# Reading the interface between a minibinder and universal stress protein

The target is universal stress protein: MYKKILLPVDVFEMDLSDKAVRHAEFLATAENGEITLLNVLPNSSRSLLRGFTADIRKFEAYMKEESEKKMREVARLFDIPMSRIHTRVVFGNVRDEILAISNNEEFDVIVVGSRKPGISTHLLGSNAESILRYAKTPVLVVR

The starting minibinder is: SRKDEIKNLLLFTYLALKFYAETGDEFYLKIARQLLSVLEKEFGLKVYKYSETKYVVEEDEYYYIVFIEDGEAYLIAIRKEDYNQ

Predicted structure:
């Protein structure tokens, strides 16, 4: 049933005890499934940042390199053969990229995690709620 | 959308401060300040500087606080109604 799992992660904010990671691991183990770890890095309109193009490209390159390093670290924490864990780093809006990937590729489930810390604050956007509303793929929301 | 771009710029600024805190490389502090300038000049948001590593961005419903404390970077959103109490 759950052979292809999409697991969006924020590798720079990730807690290793993240419940979404544990649920994805459980599903993949149960069905000998594959996990695609996806980190979506922020990007802005290049026209708004035109005067900073060289600096922004350097910063984006650094972010991508660091994300790839941390994605490899996260992949090693799964009790699943590395041949069944795939890592992807893209730039864009988190919600839009997850929906585009899930709509254009055949995933059995999207596992999305809990909201960020901050008891007395409203977090920046609810990506899980938007993904649940608009995804055509089953969504498991882990709180 | 305009709100999505503002959120992405705030996240960019947060990551720039995070990498500055981790590396000490002033390049990332320069990036953070450039992104804050875009928020101020292109989006018309008020940006308050409290230190080289602490800024508040005022949006319609929220104050966004981006800062470094004890070697860690933070991005916090506070509703204006909650802040004035």
């Amino acid at each position: 049933m759950y052979k292809k799992i999409l697991l969006p992660v924020d590798v720079f904010e990730m807690d290793l005890s993240d419940k979404a990671v544990r649920h994805a691991e459980f599903l993949a183990t149960a069905e000998n499934g594959e996990i695609t770890l996806l980190n979506v890095l922020p990007n802005s309109s290049r026209s708004l940042l035109r005067g900073f193009t060289a600096d922004i490209r350097k910063f984006e390159a650094y972010m991508k390199e660091e994300s790839e390093k941390k994605m490899r670290e996260v992949a090693r924490l799964f009790d699943i053969p590395m041949s069944r864990i795939h890592t992807r780093v893209v730039f864009g809006n988190v919600r839009d990229e997850i929906l585009a990937i899930s709509n254009n590729e055949e995933f059995d489930v999207i596992v999305v995690g809990s909201r960020k810390p901050g008891i007395s604050t409203h977090l920046l956007g609810s990506n899980a709620e938007s993904i649940l509303r608009y995804a055509k793929t089953p969504v498991l929301v882990v709180r | 959308s305009r709100k999505d771009e503002i959120k992405n710029l705030l996240l960019f600024t947060y990551l720039a401060l995070k990498f500055y805190a981790e590396t000490g490389d002033e390049f990332y502090l320069k990036i953070a300040r450039q992104l804050l300038s875009v928020l101020e000049k292109e989006f018309g948001l008020k940006v308050y500087k409290y230190s080289e590593t602490k800024y508040v961005v005022e949006e319609d419903e929220y104050y966004y606080i981006v800062f470094i404390e004890d070697g860690e970077a933070y991005l916090i959103a506070i509703r204006k109604e909650d802040y004035n109490q």

Every structure and binding effect described here is predicted by computation, and none has been measured in a laboratory.

## Around the target's Phe59 and Tyr62

Swapping in valine in place of the binder's Tyr28 is predicted to leave binding about the same. This second-helix position rests against the target's Phe59 and Tyr62 either way, suggesting that a smaller nonpolar group suffices. The starting design remains the running best.

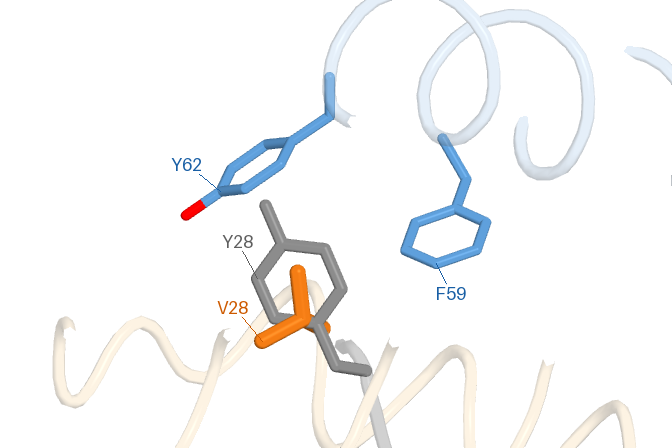
Valine in place of Tyr28, with the old side chain gray, the new one orange, and target Phe59 and Tyr62 blue. These views use one predicted model apiece and draw its polar contacts as dashes; a bond that most other predictions lack is treated as absent in the text.

With lysine in place of Leu15 and tyrosine in place of Phe19, both in the first helix, the modelled binder becomes weaker. Lys15 forms a salt bridge with target Asp10 but leaves Met63, and both positions lose the target's Phe12. The charge pair may not repay that lost packing.

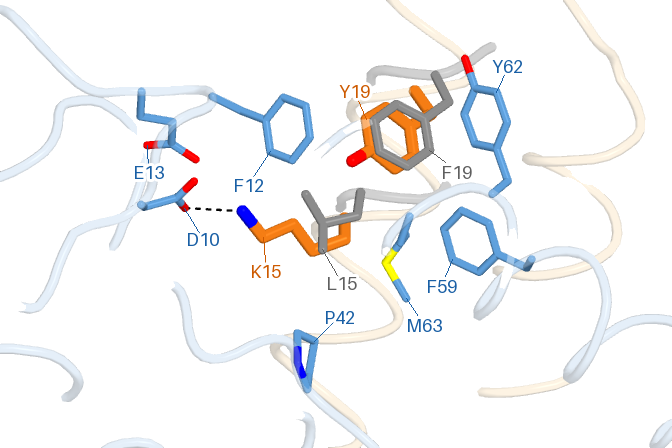
Lysine in place of Leu15 and tyrosine in place of Phe19, with target Asp10, Phe12 and Met63.

## The binder's fourth strand and first helix

The candidate with isoleucine in place of Ala77 and valine in place of Ile78 shows essentially unchanged predicted binding. On the fourth strand, Ile77 now reaches target Leu123, while position 78 still has no lasting contact. An added contact need not bring a gain, and neither substitution is kept.

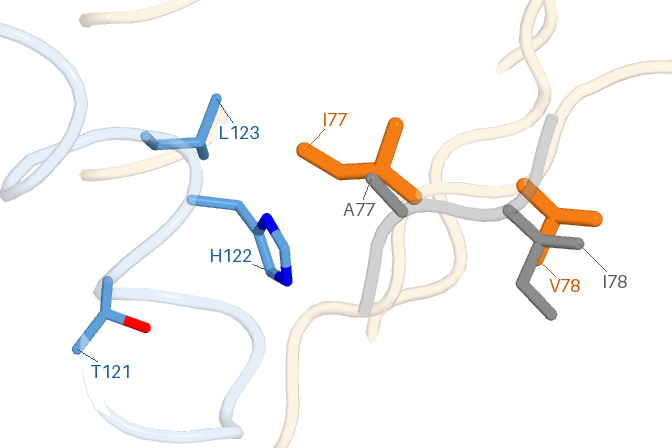
Isoleucine in place of Ala77 and valine in place of Ile78, with target His122 and Leu123.

With glutamine in place of Asn8 and serine in place of Phe19, the candidate is predicted to bind better than the running best. Asn8 hydrogen-bonds to the backbone of target Asn43; the longer glutamine also reaches the Gly92 backbone and lies against Pro42. Ser19 retains only Tyr62 of the phenylalanine's four target partners. Glutamine's reach plausibly helps, but the two effects cannot be separated. Both substitutions are carried forward.

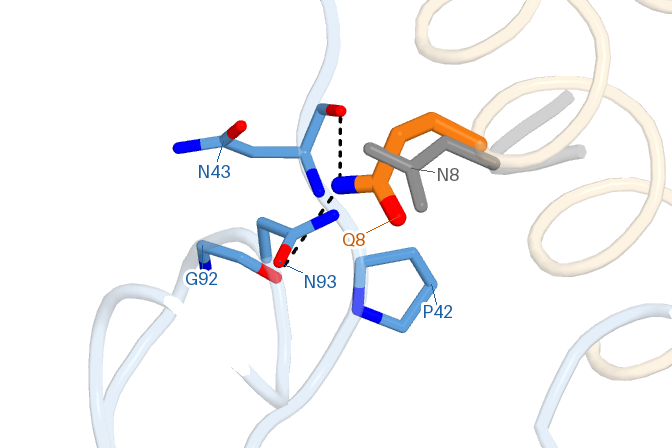
Glutamine in place of Asn8, with target Pro42, Asn43 and Gly92.

Next come phenylalanine in place of Leu15 and tryptophan in place of Ala16. The computed verdict is a large loss. The original residues fit against the target's Phe12, Pro42, Met63 and Phe59. Bulky rings might crowd that patch, but the candidate cannot be placed reliably on the target, so this is conjecture.

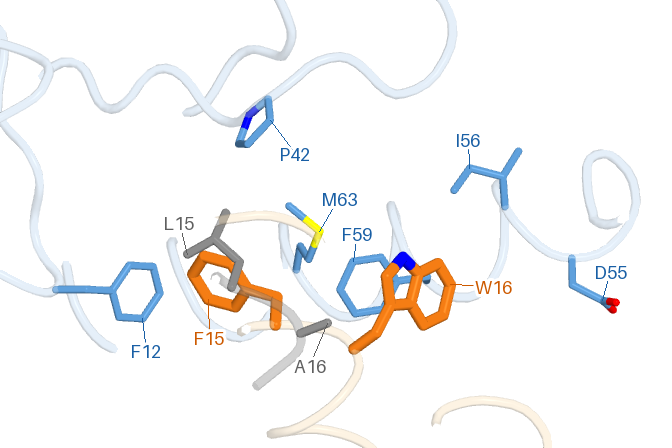
Phenylalanine in place of Leu15 and tryptophan in place of Ala16, with target Phe12, Pro42, Phe59 and Met63.

## The second helix and nearby positions

Introducing tyrosine in place of Gln34 and phenylalanine in place of Tyr64 is expected to leave a far weaker binder. Gln34 touches target Phe52 and hydrogen-bonds to Asp55, whereas Tyr34 meets the target's Phe12 and Glu66 in a different binding arrangement. Position 64, on the third strand, loses target Leu123. Either substitution could be responsible.

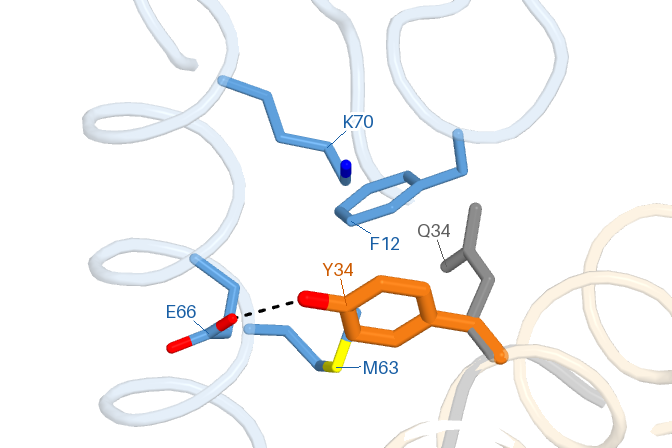
Tyrosine in place of Gln34, with target Phe12 and Glu66 and the old binder overlaid on the new pose.

Once phenylalanine stands in place of Tyr28, predicted binding becomes neither appreciably tighter nor weaker. The ring still meets target Phe59 and Tyr62, so the hydroxyl seems dispensable, as valine also suggests. The running best keeps Tyr28.

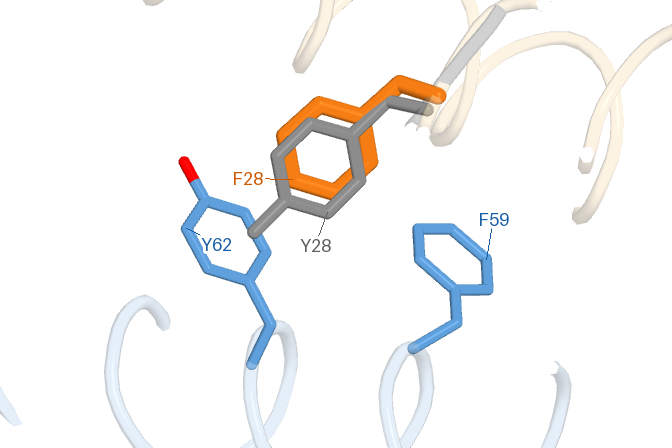
Phenylalanine in place of Tyr28, with target Phe59 and Tyr62.

The candidate with valine in place of Glu5 shows much poorer predicted binding. This first-helix glutamate only grazes target Ser45 and Leu48, and valine grazes Leu48 alone. However, the binder's Gln8 loses both backbone hydrogen bonds. Valine is poorly suited to helices and may unsettle this segment.

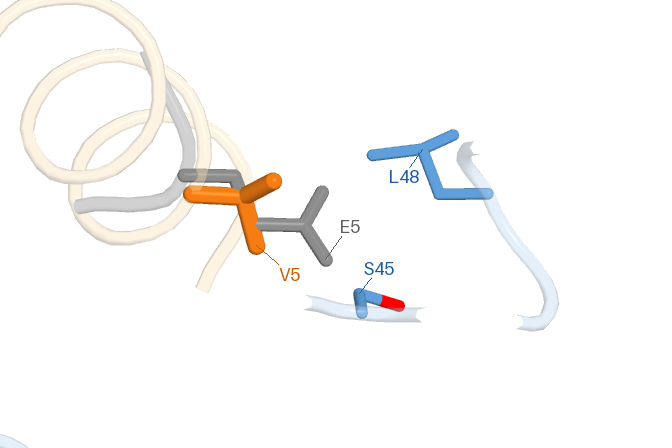
Valine in place of Glu5, with target Ser45 and Leu48.

With tyrosine in place of Val38 and isoleucine in place of Glu42, the candidate is modelled as a far worse binder than the running best. Val38 brushes target Leu48, Leu49 and Phe52, and Glu42 leans on Leu48. No dependable arrangement emerges for the new pair, so contacts cannot explain the loss.

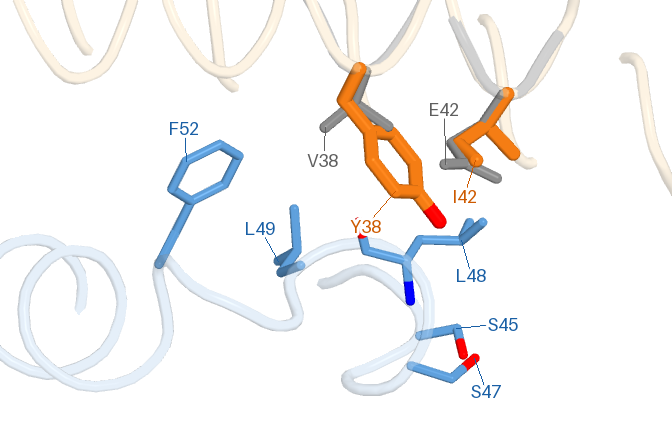
Tyrosine in place of Val38 and isoleucine in place of Glu42, overlaid on the earlier pose, with target Leu48, Leu49 and Phe52.

## The face shared by both helices

Consider histidine in place of Gln8 and threonine in place of Leu11. The predicted verdict is a loss. His8 keeps the hydrogen bond to target Asn43 but misses Gly92, and Thr11 keeps target Pro42 but misses Leu123. Both may lack the reach of the residues they replace.

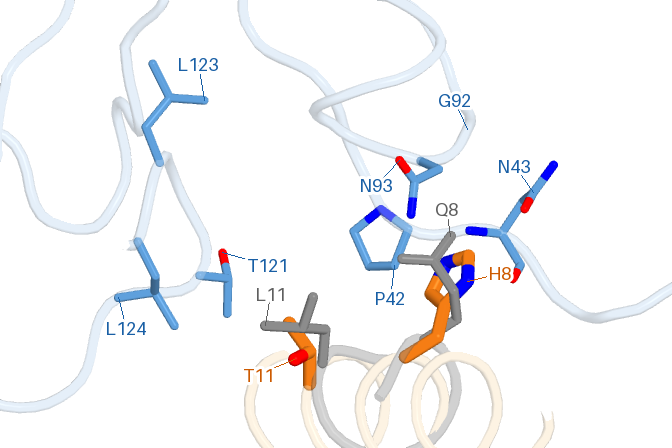
Histidine in place of Gln8 and threonine in place of Leu11, with target Pro42, Asn43, Gly92 and Leu123.

Putting phenylalanine in place of Gln34 is predicted to leave the binder far weaker. It again sits differently, with the ring against the target's Phe12, Met63, Glu66 and Lys70. This substitution acts alone, which suggests that glutamine, with its hydrogen bond to target Asp55, helps set the binder's position.

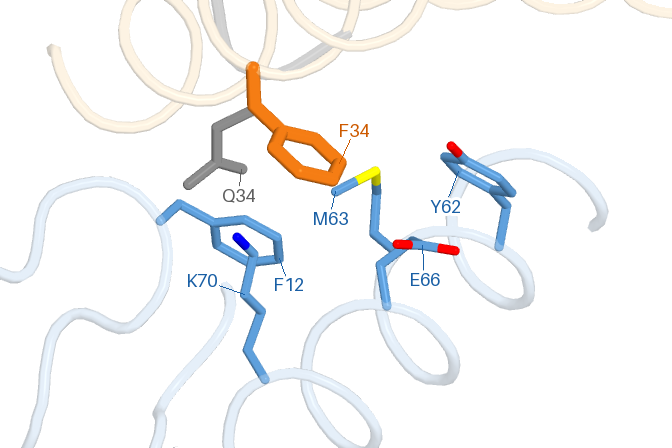
Phenylalanine in place of Gln34, with target Phe12, Met63, Glu66 and Lys70 and the old binder overlaid on the new pose.

With methionine in place of Leu11 and glutamine in place of Phe27, computed binding becomes much weaker. Leu11 lies against target Pro42 and Leu123, and Phe27 against target Asp55, Lys58 and Phe59. Disturbing both helices may cost too much packing, although the candidate's placement is too uncertain to tell.

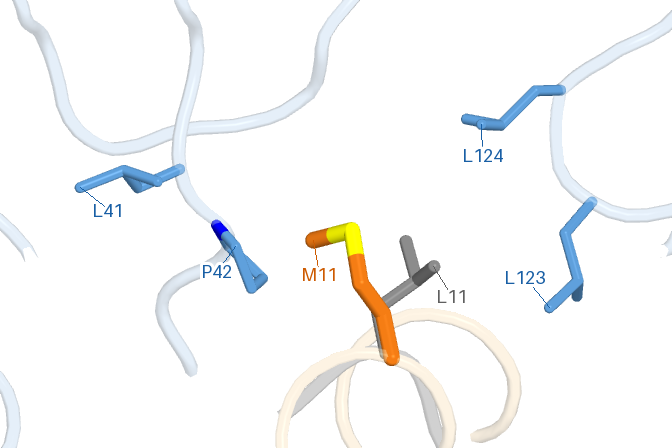
Methionine in place of Leu11, overlaid on the earlier pose, with target Pro42, Leu123 and Leu124.

## The target's loops and their surroundings

The candidate with methionine in place of the binder's Phe12 shows better predicted binding. Methionine keeps target Pro42, Asn43 and Ser44 while releasing Phe59 and Glu60. Meanwhile, the binder's Glu5 gains a hydrogen bond to target Ser44, Leu9 settles against that serine, and Leu11 reaches target Ile119. A flexible chain may let the helix seat better than a rigid ring does. Met12 joins the running best.

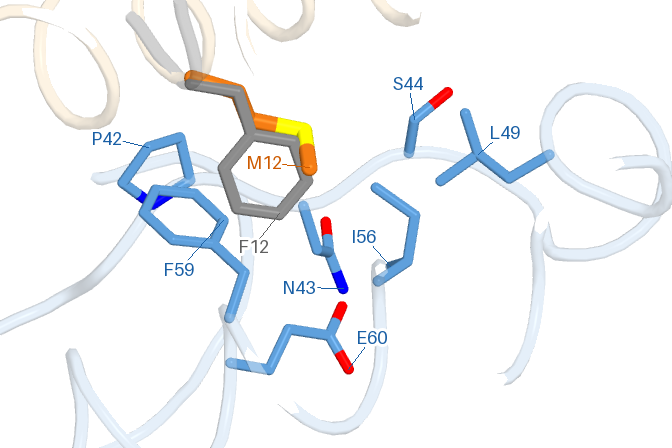
Methionine in place of the binder's Phe12, with target Pro42, Asn43 and Ser44.

With arginine in place of Tyr64, the candidate is expected to bind far worse than the running best. Tyrosine rests on target His122 and Leu123, whereas arginine finds no stable partner. The binder shifts, and its Glu5 and Gln8 lose their hydrogen bonds, so the tyrosine may brace the wider interface.

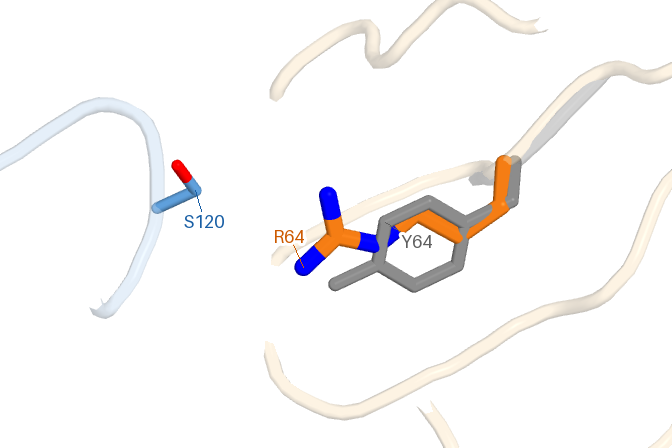
Arginine in place of Tyr64, with target Ser120 and the old binder overlaid on the new pose.

Now take lysine in place of Leu11 and asparagine in place of Ser19. The modelled verdict is a loss. Position 11 loses target Ile119, and position 19 trades target Tyr62 for a glancing contact with Met63. The binder's Leu75 also loses its backbone hydrogen bonds to target Gly118 and Ser120. A charge beside nonpolar residues might disturb this loop, but neither substitution is tested alone.

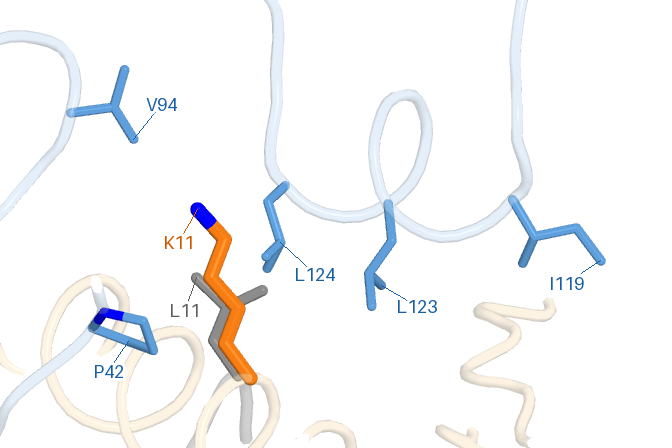
Lysine in place of Leu11, with target Pro42, Ile119 and Leu124.

Swapping in histidine in place of Met12 and isoleucine in place of Ser19 is predicted to leave a much weaker binder. His12 adds hydrogen bonds to target Ser44 and the Pro42 backbone, and Ile19 adds target Phe59. Yet the binder's Glu5, Leu11 and Phe27 lose target Ser44, Ile119 and Phe59, respectively. The new contacts may displace more useful ones.

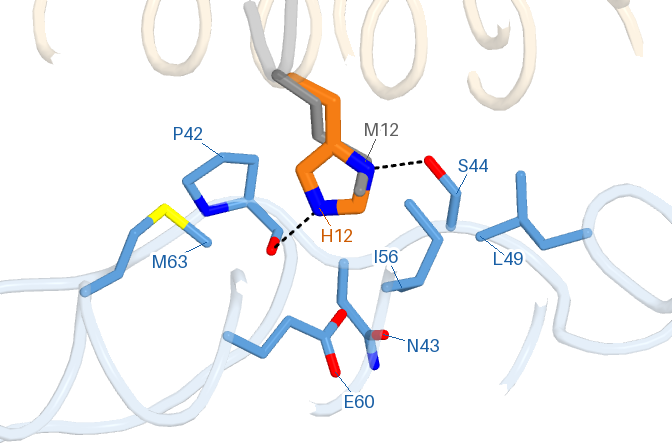
Histidine in place of Met12, with target Pro42, Asn43 and Ser44.

Once valine is introduced in place of Leu9, modelled binding becomes far weaker. The shorter side chain no longer reaches target Ser44, and the binder's Glu5 loses its hydrogen bond there too. Leucine's length appears to support both interactions.

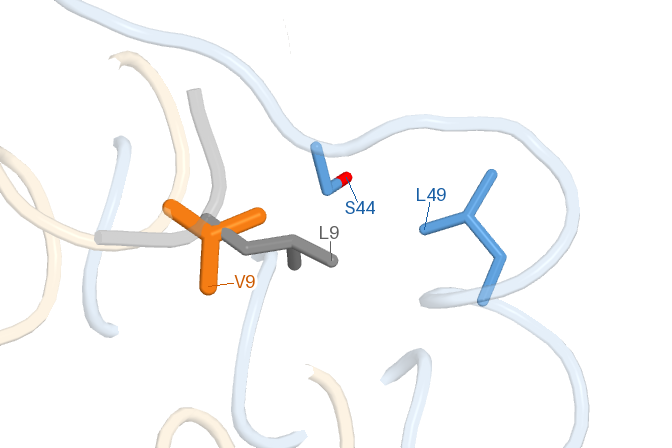
Valine in place of Leu9, with target Ser44 and Leu49.

The candidate with valine in place of Leu10 and histidine in place of Phe27 shows far poorer predicted binding. Position 10 loses a faint contact with target Leu123, and His27 keeps target Asp55 and Lys58 but not Phe59. The binder's Gln34 also loses its hydrogen bond. A polar ring may suit this patch less well, though valine could contribute.

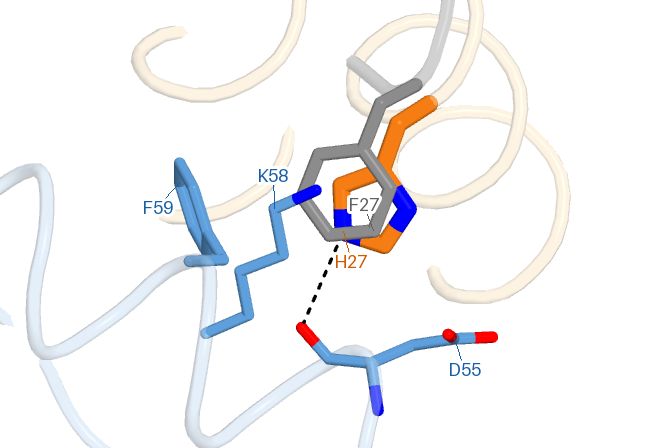
Histidine in place of Phe27, with target Asp55, Lys58 and Phe59.

## The whole interface

The best design overall carries Gln8, Met12 and Ser19. It is predicted to bind far better than the start, and its interface is modelled with confidence.

Its sequence is: SRKDEIKQLLLMTYLALKSYAETGDEFYLKIARQLLSVLEKEFGLKVYKYSETKYVVEEDEYYYIVFIEDGEAYLIAIRKEDYNQ

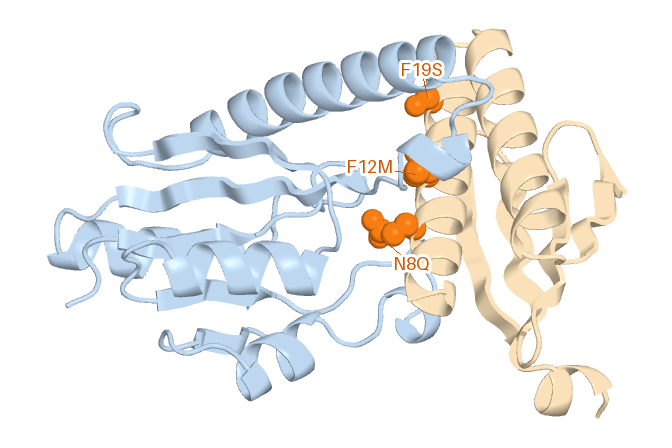
The final complex, with the target pale blue, the binder pale orange, and side chains that differ from the start as orange spheres.

The predictions favor a first helix fitted closely to the target's Pro42, Asn43 and Ser44. On the binder, that means a long amide at position 8, flexible methionine at 12, glutamate at 5 and leucine at 9. Leucines at 11 and 15 and a small serine at 19 also appear suitable, though that evidence comes only from paired substitutions.

On the second helix, they favor Gln34 hydrogen-bonding to target Asp55 and, less certainly, Phe27 against target Phe59, while position 28 accepts tyrosine, phenylalanine or valine. In the strands, Tyr64 and the Leu75 backbone hold the target loop and helix spanning Gly118 to Leu123.

The predictions argue against aromatic rings at binder position 34, valine at 5 or 9, arginine at 64, and enlarging 15 and 16 together. Above all, they disfavor adding a local contact at the expense of the hydrogen bonds and packing that seem to keep the whole binder seated.